Changing an antibody against a Paenibacillus MarR family regulator

The surface this antibody covers is a patchwork of helices, strands and loops, with charged side chains mixed among nonpolar ones. It belongs to a MarR family transcriptional regulator from Paenibacillus, and the binder is an Fv, a pair of heavy and light variable domains. All structures and outcomes here are computed from models of the interface, and none is measured.

Target sequence: MTRNDCTEQQILTLLNGLCNKIHHKFEHCTGISSSRLEILHELCGGIEVKQSMLQKHINIDNAAITRHLKQLEAEGMVTRRKNPDDNRETFVRLSDEGLEKIEGYKIEKENFIRQILKDFDDKEIPILADFLERMKHNISINKEL

Starting binder: VH: EVQLQQSGAELVKPGASVKLSCTASGFTYTSPYIHWVKQRPEKGLEWIGRIDTQTGKTKYDPKFQDKATITADTSSNTAYLQLSSLTSEDTAVYYCAGLAVDSGYYWGQGTTLTVSS VL: DIQMTQSPASLSASVGETVTITCRASGNALNAVAWYQQKQGKSPQLLVYNANRLADGVPSRFSGSGSGTQYSLKINSLQPEDFGSYYCQHHDPYGWTFGGGTKLEIK

Predicted starting complex, target first:
């Protein structure tokens, strides 16, 4: 039995559209972009990391992380300081204000996720996650793309 | 190599006070947080408090609020734990822990405090 | 304050086995969970921070996982040097709390 070509191509269109809607709606609903919340989450244990390590863990380009960190710093959410042994390195940690606010953002993120998944049965959610992980895995190991 | 060097063992009488020290060595930047932790035999690890070495602000576990005072001298990269009104319950090993970039926290070797009548 | 309930309190296993130690947080720990190994008479040694970040120099047979209120430390292919006590920690800079510990003994 042949697959439905329209359905398969529609999956990629739906994923792209979903990602765009999530990006746009997430900040409106939670008050913070998903990328900036991911940065805060990586720092939430009161650790200090190099900006380059943070970039690697979050997997975004250098210009994007620099913009996010400057915005977070201007809002008083993070502090940045230069490595005194190497002025090319910047250390980043969460400020006291950032720590206080991250709980609120976490709650809003959970509410947002709950709304996206409201029409799914408890059995369907792990199946959906498995489907998405398989696609992610196939993209990661296929060097010929 | 980066190390936190703690002061030597102390033997003190009940009712006295003691001041323990924790000095960072082996690198040129100041750890932004220094924490103090108590460990008694057969007991787990108990957080006492921390100091933000850049602002001087302290935070304590409520159990230690009236027992402990944490200070820091950034010019010498040294943090201090002062314990007052010592009792046998204060007999323990005391650790300091400092924040290391990309590595979480590194710990000092511990200072044994014995409070004995 | 987020309390950490660690289990089991003690554990015996043979070299080569895989063991798992768990911690339940009384509230959302926001992945600010660390795991330590402590040998008799020594200071705690960091294994994992931020739930799943392996500390420098820690063998890859150690791994951390979890989110929300449930966290675990897994040791694959247990080695003789792995015996000792293990502690989980919520490492929020406003206040640390530790699990009660797990004594791991090698059979």
């Amino acid at each position: 039995m042949t697959r439905n070509d329209c359905t398969e191509q529609q999956i990629l269109t739906l994923l792209n559209g979903l990602c765009n809607k999530i990006h746009h709606k997430f900040e409106h609903c939670t008050g913070i972009s998903s990328s900036r919340l991911e940065i805060l989450h990586e720092l939430c244990g009161g650790i200090e990391v190099k900006q380059s390590m943070l970039q690697k863990h979050i997997n975004i380009d250098n210009a994007a992380i620099t913009r996010h960190l400057k915005q977070l710093e201007a809002e008083g959410m993070v502090t940045r300081r230069k490595n005194p042994d190497d002025n090319r390195e910047t250390f980043v940690r969460l400020s006291d204000e950032g720590l206080e606010k991250i709980e609120g953002y976490k709650i809003e993120k959970e509410n947002f996720i709950r709304q996206i998944l409201k029409d799914f049965d408890d059995k369907e959610i792990p199946i959906l996650a498995d489907f998405l992980e398989r696609m992610k895995h196939n993209i990661s190991i296929n060097k010929e793309l | 190599e980066v190390q936190l060097q703690q002061s030597g063992a102390e033997l003190v009488k009940p009712g006295a006070s003691v001041k323990l020290s924790c000095t960072a060595s082996g690198f040129t930047y100041t750890s932004p947080y220094i924490h103090w932790v108590k460990q008694r035999p057969e007991k787990g690890l108990e957080w006492i408090g921390r100091i933000d070495t850049q602002t001087g602000k302290t935070k304590y576990d409520p159990k230690f609020q009236d027992k402990a005072t944490i200070t820091a001298d950034t010019s010498s990269n040294t943090a201090y734990l002062q314990l007052s009104s010592l009792t046998s319950e204060d007999t323990a090993v005391y650790y300091c822990a400092g924040l290391a970039v990309d590595s979480g926290y590194y710990w000092g070797q511990g200072t044994t405090l014995t409070v004995s009548s | 304050d987020i309390q950490m309930t660690q289990s089991p309190a003690s554990l015996s296993a043979s070299v080569g086995e895989t063991v798992t130690i768990t911690c339940r947080a009384s509230g959302n720990a926001l992945n600010a969970v660390a795991w330590y190994q402590q040998k008799q008479g020594k200071s705690p040694q960091l294994l994992v921070y931020n739930a799943n970040r392996l500390a420098d120099g820690v063998p890859s047979r150690f791994s951390g996982s979890g989110s929300g209120t449930q966290y675990s430390l897994k040791i694959n292919s247990l080695q003789p040097e792995d015996f000792g006590s293990y502690y989980c920690q919520h490492h929020d800079p406003y206040g640390w709390t530790f699990g009660g510990g797990t004594k791991l003994e090698i059979k």

Binder residues carry H: for the heavy chain or L: for the light chain, and target residues have no prefix. Numbering runs sequentially along each chain and follows no antibody scheme.

At the start, CDR-H3 lies along the target loop running from G45 to K50. CDR-H1 and CDR-H2 meet the strand residues R81, F91 and R93, while the light chain covers helical residues including H41, E42, C44, H57 and L99. Each trial is compared with the parent sequence, meaning the best design up to that point.

Trial 1. With H:G104->A and L:L30->I, the binder is predicted to bind the target less tightly. In the parent sequence, H:G104 in CDR-H3 makes no consistent contact, and L:L30 in CDR-L1 rests against C44 and K106. Alanine restricts a backbone that glycine leaves free, and isoleucine branches closer to the backbone than leucine. Either could disturb a loop, but the variant cannot be placed reliably on the target, so the cause stays open. Both changes are dropped.

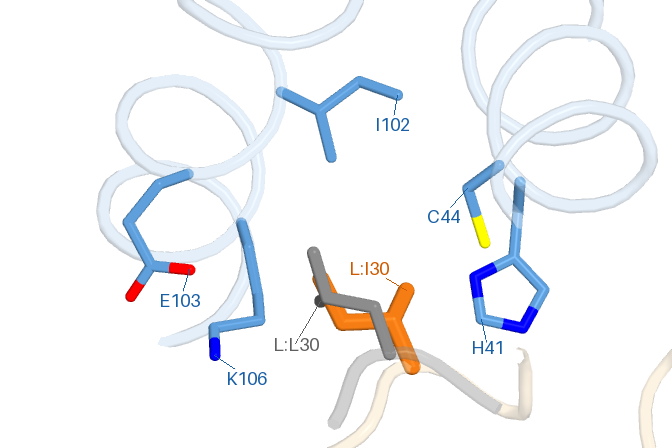
L:L30->I with target H41, C44, I102, E103 and K106; in the close-ups, the old side chain is gray, the new one orange and the target's residues blue. Only one of the repeated predictions is pictured each time, with dashes for its possible hydrogen bonds; the text follows the consensus of the predictions, so the two can differ.

Trial 2. The binder is modified through H:L99->N and H:V101->P, and its predicted affinity rises. Both sit in CDR-H3. The leucine lies against I47 and E48, whereas the asparagine keeps only I47. Proline retains the valine's contact with F91 and trades E48 and V49 for K50. H:D102 loses its backbone hydrogen bond to E48, but H:Y29 now hydrogen-bonds to that glutamate, and both H:Y29 and H:P32 settle against it. Moving nonpolar side chains away from E48 may let it find a polar partner, and proline may stiffen the loop. Neither change can be credited alone, and both enter the parent sequence.

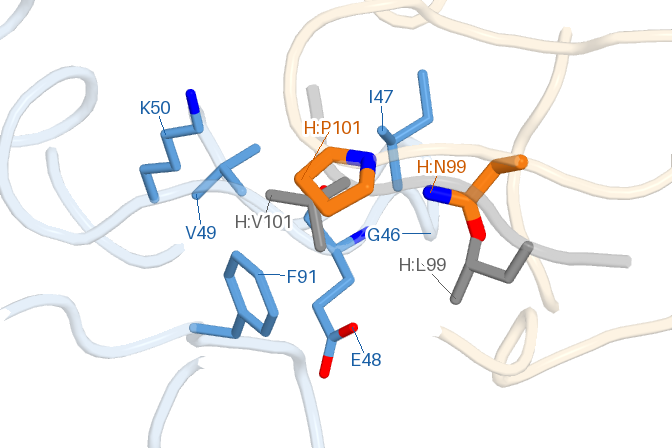
H:V101->P and H:L99->N beside the target stretch G46 to K50 and F91.

Trial 3. Next come H:A100->R and H:D102->Y. Predicted verdict: loss. In the parent sequence, H:A100 only grazes I47 and E48, while H:D102 hydrogen-bonds to the backbone of K50 and lies against K50 and M53. The changes add considerable bulk to CDR-H3 and remove a negative charge beside a lysine. Either might be costly, but the model gives no dependable binding arrangement in which to check. Neither is kept.

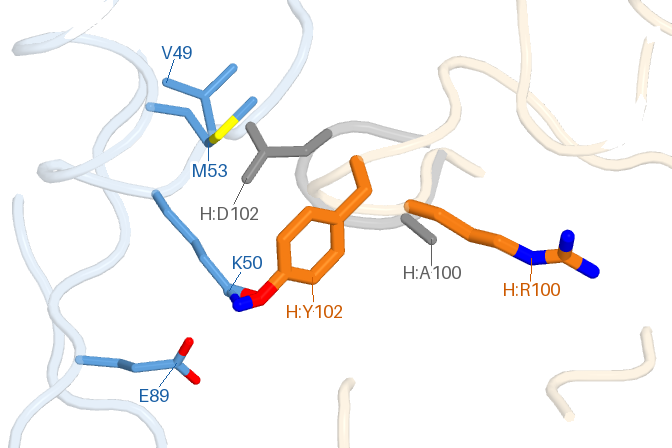
H:D102->Y and H:A100->R with target V49, K50, M53 and E89.

Trial 4. With H:G104->N, the modelled binder appears to hold the target less tightly. The glycine now brushes I47, and asparagine makes no lasting contact in its place. A new contact between H:T28 and D85 does not make up the difference. Since the alanine variant in trial 1 also loses, albeit with a second change, this part of CDR-H3 may need glycine's small size or backbone freedom. The glycine stays.

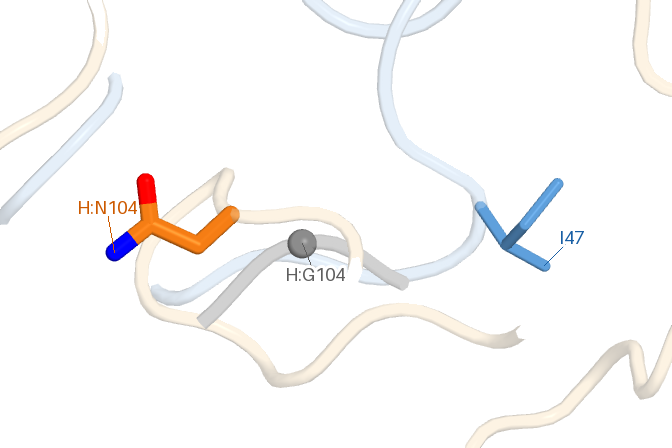
H:G104->N with target I47.

Trial 5. It is through L:D92->L and L:Y94->S that CDR-L3 is modified, and the computed affinity rises. The aspartate sits close to E103, a pairing of like charges. Leucine removes that pairing and nestles against C44 and L99. The tyrosine hydrogen-bonds to the backbone of L99 and lies along E100 and E103, whereas serine only skims L99. Elsewhere, H:D102 regains its backbone hydrogen bond to E48. Exchanging repulsion for nonpolar contact is a plausible source of the gain, although the trial does not separate the changes. Both are carried forward.

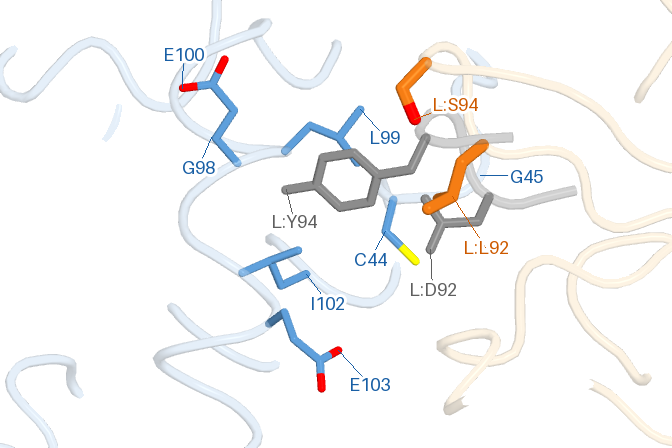
L:D92->L and L:Y94->S with target residues including C44, L99, E100 and E103.

Trial 6. The changes are H:Y29->F and L:R53->T. Predicted verdict: loss. H:Y29 in CDR-H1 hydrogen-bonds to E48 and lies against E48 and F91. Phenylalanine, which lacks the hydroxyl, holds none of these contacts. L:R53 in CDR-L2 forms a salt bridge with E42 and both hydrogen-bonds to and leans on H57, while the short, neutral threonine engages neither. H:P101 also loses touch with K50. Each change removes polar interactions, so either could account for the loss, and both are discarded.

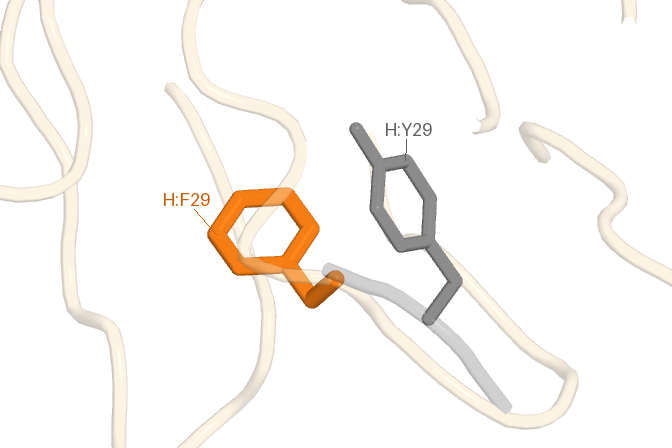
H:Y29->F, with the old binder laid onto the new pose and no target residue close enough to be drawn.

Trial 7. With L:L30->M and L:A32->G in CDR-L1, the binder is expected to bind less tightly. Methionine keeps the leucine's contact with K106 and also reaches E103, while glycine gives up the alanine's light touch on C44 and G45. L:N28 gains a hydrogen bond to E110, but H:D102 loses its backbone bond to E48 and its contact with V49. Gains at the edge may matter less than the hold on the target loop, though the contacts do not show why the heavy chain is affected. The parent sequence stands.

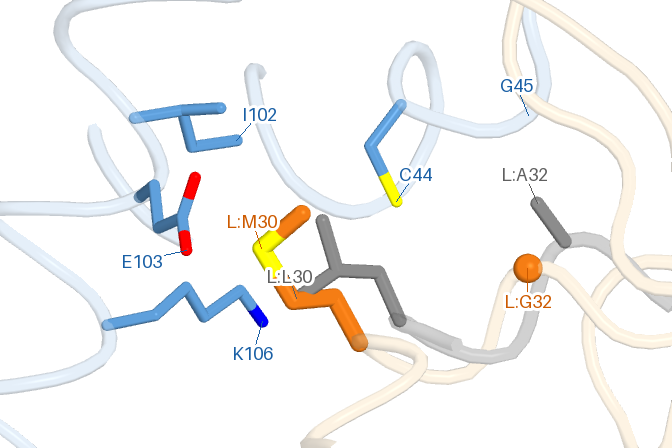
L:L30->M and L:A32->G with target C44, G45, I102, E103 and K106.

Trial 8. The light-chain framework is modified through L:Y49->N, and predicted affinity falls. The tyrosine ring lies against I47, which asparagine only just reaches, and H:D102 loses its contact with V49. A small polar amide is probably a poor replacement for a broad ring beside an isoleucine. This single change shows that a residue outside the CDRs can matter, and the tyrosine is retained.

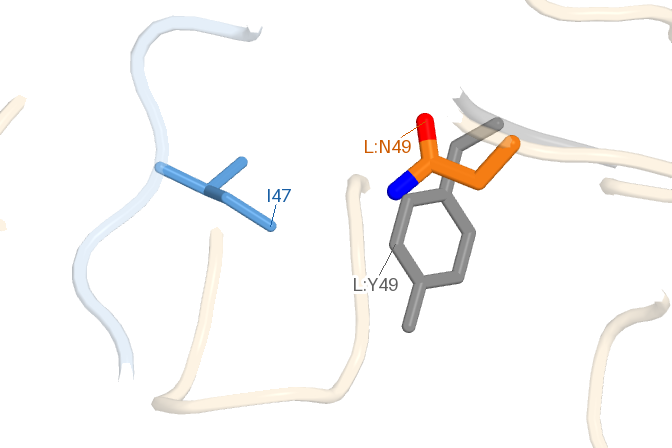
L:Y49->N with target I47.

Trial 9. The change is L:A32->Y. Predicted verdict: loss. Where alanine brushes C44 and G45, tyrosine makes fuller contact with H41 and C44. However, L:L92 parts from L99, and H:D52 comes close to the like-charged D96. The large ring may shift how the whole binder sits, so that a local gain costs more elsewhere. The alanine remains.

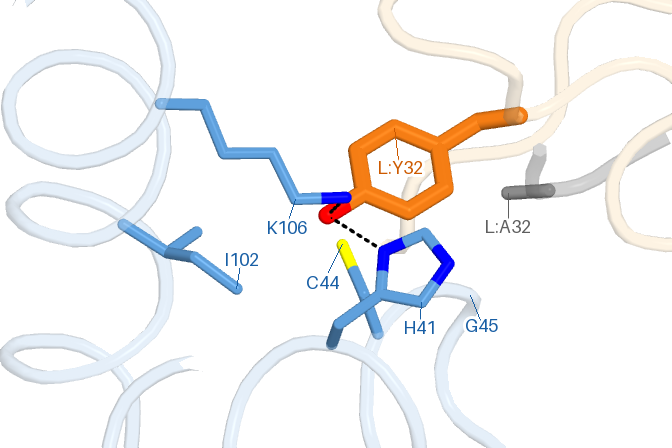
L:A32->Y with target H41, C44, G45, I102 and K106.

Trial 10. With H:P101->W and L:N31->L, the binder is predicted to bind far less tightly. In the parent sequence, the proline fits against K50 and F91, and the CDR-L1 asparagine rests on H41. No trustworthy placement emerges for the variant, so its contacts cannot explain the drop. Tryptophan may be too large for a spot that accepts valine and proline, but the leucine could contribute too. Both changes are set aside.

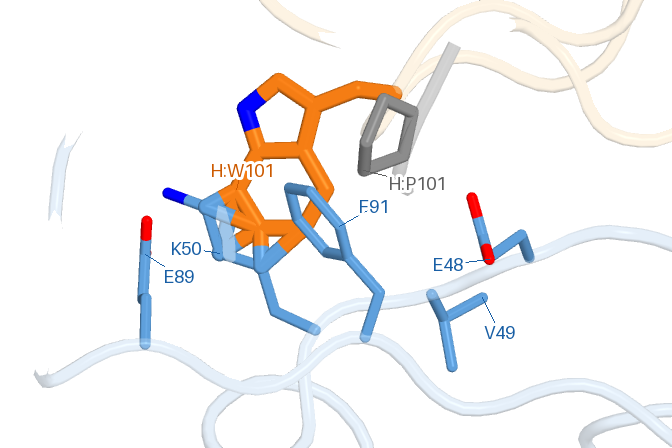
H:P101->W with target E48, V49, K50, E89 and F91.

Trial 11. The binder is modified through L:L30->Q and L:R53->M, and its computed affinity falls. Glutamine touches C44 instead of the leucine's partner, K106. Methionine is long like arginine but uncharged, and it keeps neither the salt bridge to E42 nor the interactions with H57. H:P101 again loses K50. This suggests that length alone is insufficient at L:53, although the glutamine may share responsibility. Neither change is adopted.

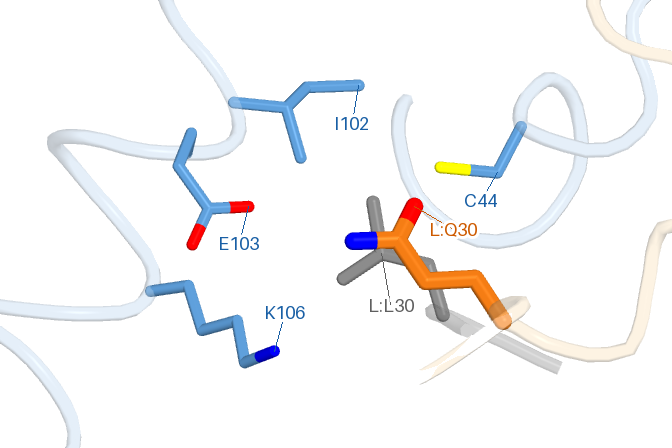
L:L30->Q with target C44, I102, E103 and K106.

Trial 12. This variant combines L:N31->L and L:R53->Q. Predicted verdict: loss. Leucine makes only glancing contact with H41, the asparagine's partner. Glutamine loses the salt bridge to E42 and scarcely reaches H57. L:L30 picks up H41 and L:N28 gains a backbone hydrogen bond with K106, but L:L92 leaves L99 and H:D52 approaches D96. Every replacement of L:R53 so far removes the positive charge and accompanies a loss, which points to the salt bridge, though none is tested alone. The parent sequence is unchanged.

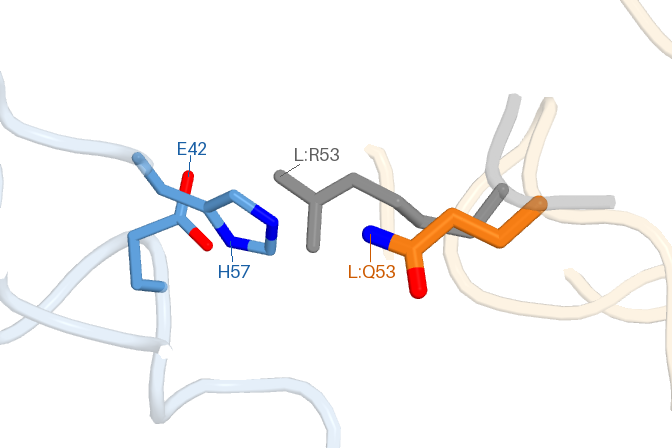
L:R53->Q with target E42 and H57.

Trial 13. With H:T30->N and L:P93->G, predicted binding is much weaker. H:T30 in CDR-H1 makes a backbone hydrogen bond with R81, whereas asparagine merely grazes R81 and E48. Its neighbor H:Y29 loses its hold on both E48 and F91. In CDR-L3, proline sits against G46 and L99, and glycine leaves only faint contacts with these and with C44 and G45. Both original residues may help shape their loops, and their separate contributions are unknown. Both stay in place.

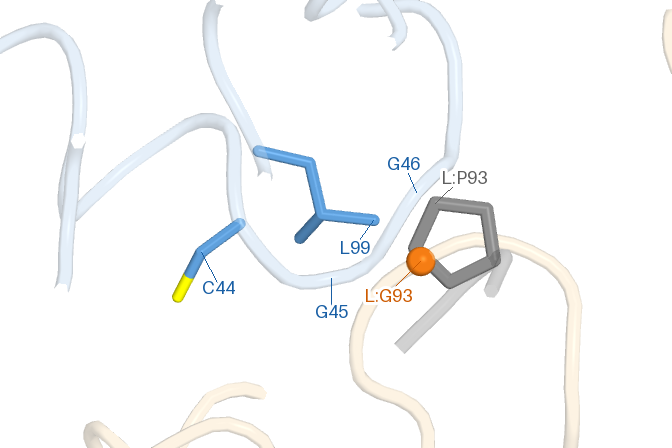
L:P93->G with target C44, G45, G46 and L99.

Trial 14. It is through H:N99->S that CDR-H3 is modified, and predicted affinity rises. In the current parent sequence, the asparagine only skims G46, I47 and E48, while serine sits properly against I47. Leucine also contacts I47 in the starting design, so that contact is unlikely to be the whole explanation. From leucine to asparagine to serine, a smaller side chain may let the loops fit together better, though only this step is tested alone. The change is kept.

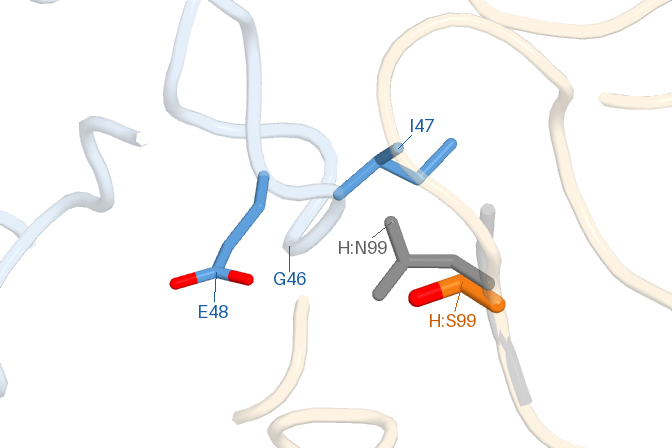
H:N99->S with target G46, I47 and E48.

The best design overall is the one from trial 14, which differs from the start by H:L99->S, H:V101->P, L:D92->L and L:Y94->S. It is predicted to bind far better than the starting binder, with moderate confidence in the modelled interface.

Final binder: VH: EVQLQQSGAELVKPGASVKLSCTASGFTYTSPYIHWVKQRPEKGLEWIGRIDTQTGKTKYDPKFQDKATITADTSSNTAYLQLSSLTSEDTAVYYCAGSAPDSGYYWGQGTTLTVSS VL: DIQMTQSPASLSASVGETVTITCRASGNALNAVAWYQQKQGKSPQLLVYNANRLADGVPSRFSGSGSGTQYSLKINSLQPEDFGSYYCQHHLPSGWTFGGGTKLEIK

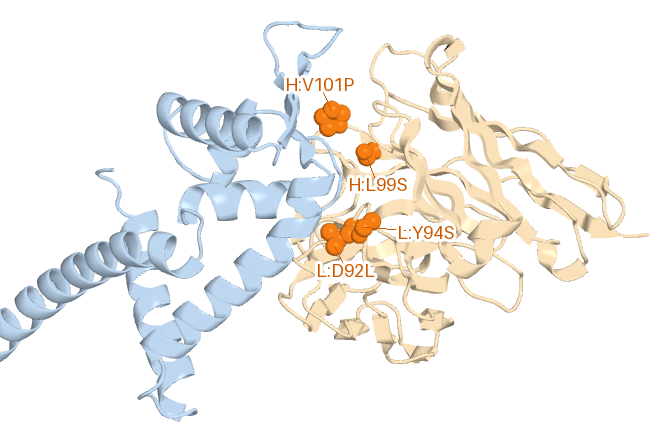
The whole final complex, with the target pale blue, the binder pale orange and the side chains that differ from the start as orange spheres.

The predictions favor a close fit around the target loop from G45 to K50. I47 is best met by an aromatic ring at L:49 and a small residue at H:99, with glycine kept at H:104. Changes made in pairs give less certain support to tyrosine at H:29 for E48 and F91, a compact proline at H:101, and aspartate at H:102 along the loop's backbone.

On the helical side, the predictions favor nonpolar L:L92 and L:P93 against L99, and a positive L:R53 facing E42 and H57. On the strands, the final model retains the backbone bond between H:T30 and R81 and surrounds R93 with H:Y33, H:D52 and H:Q54, although those partners of R93 are never varied. The models argue against acidic side chains near E103 or D96, added bulk in CDR-H3 or at L:32, and new peripheral contacts that come at the expense of the central loop.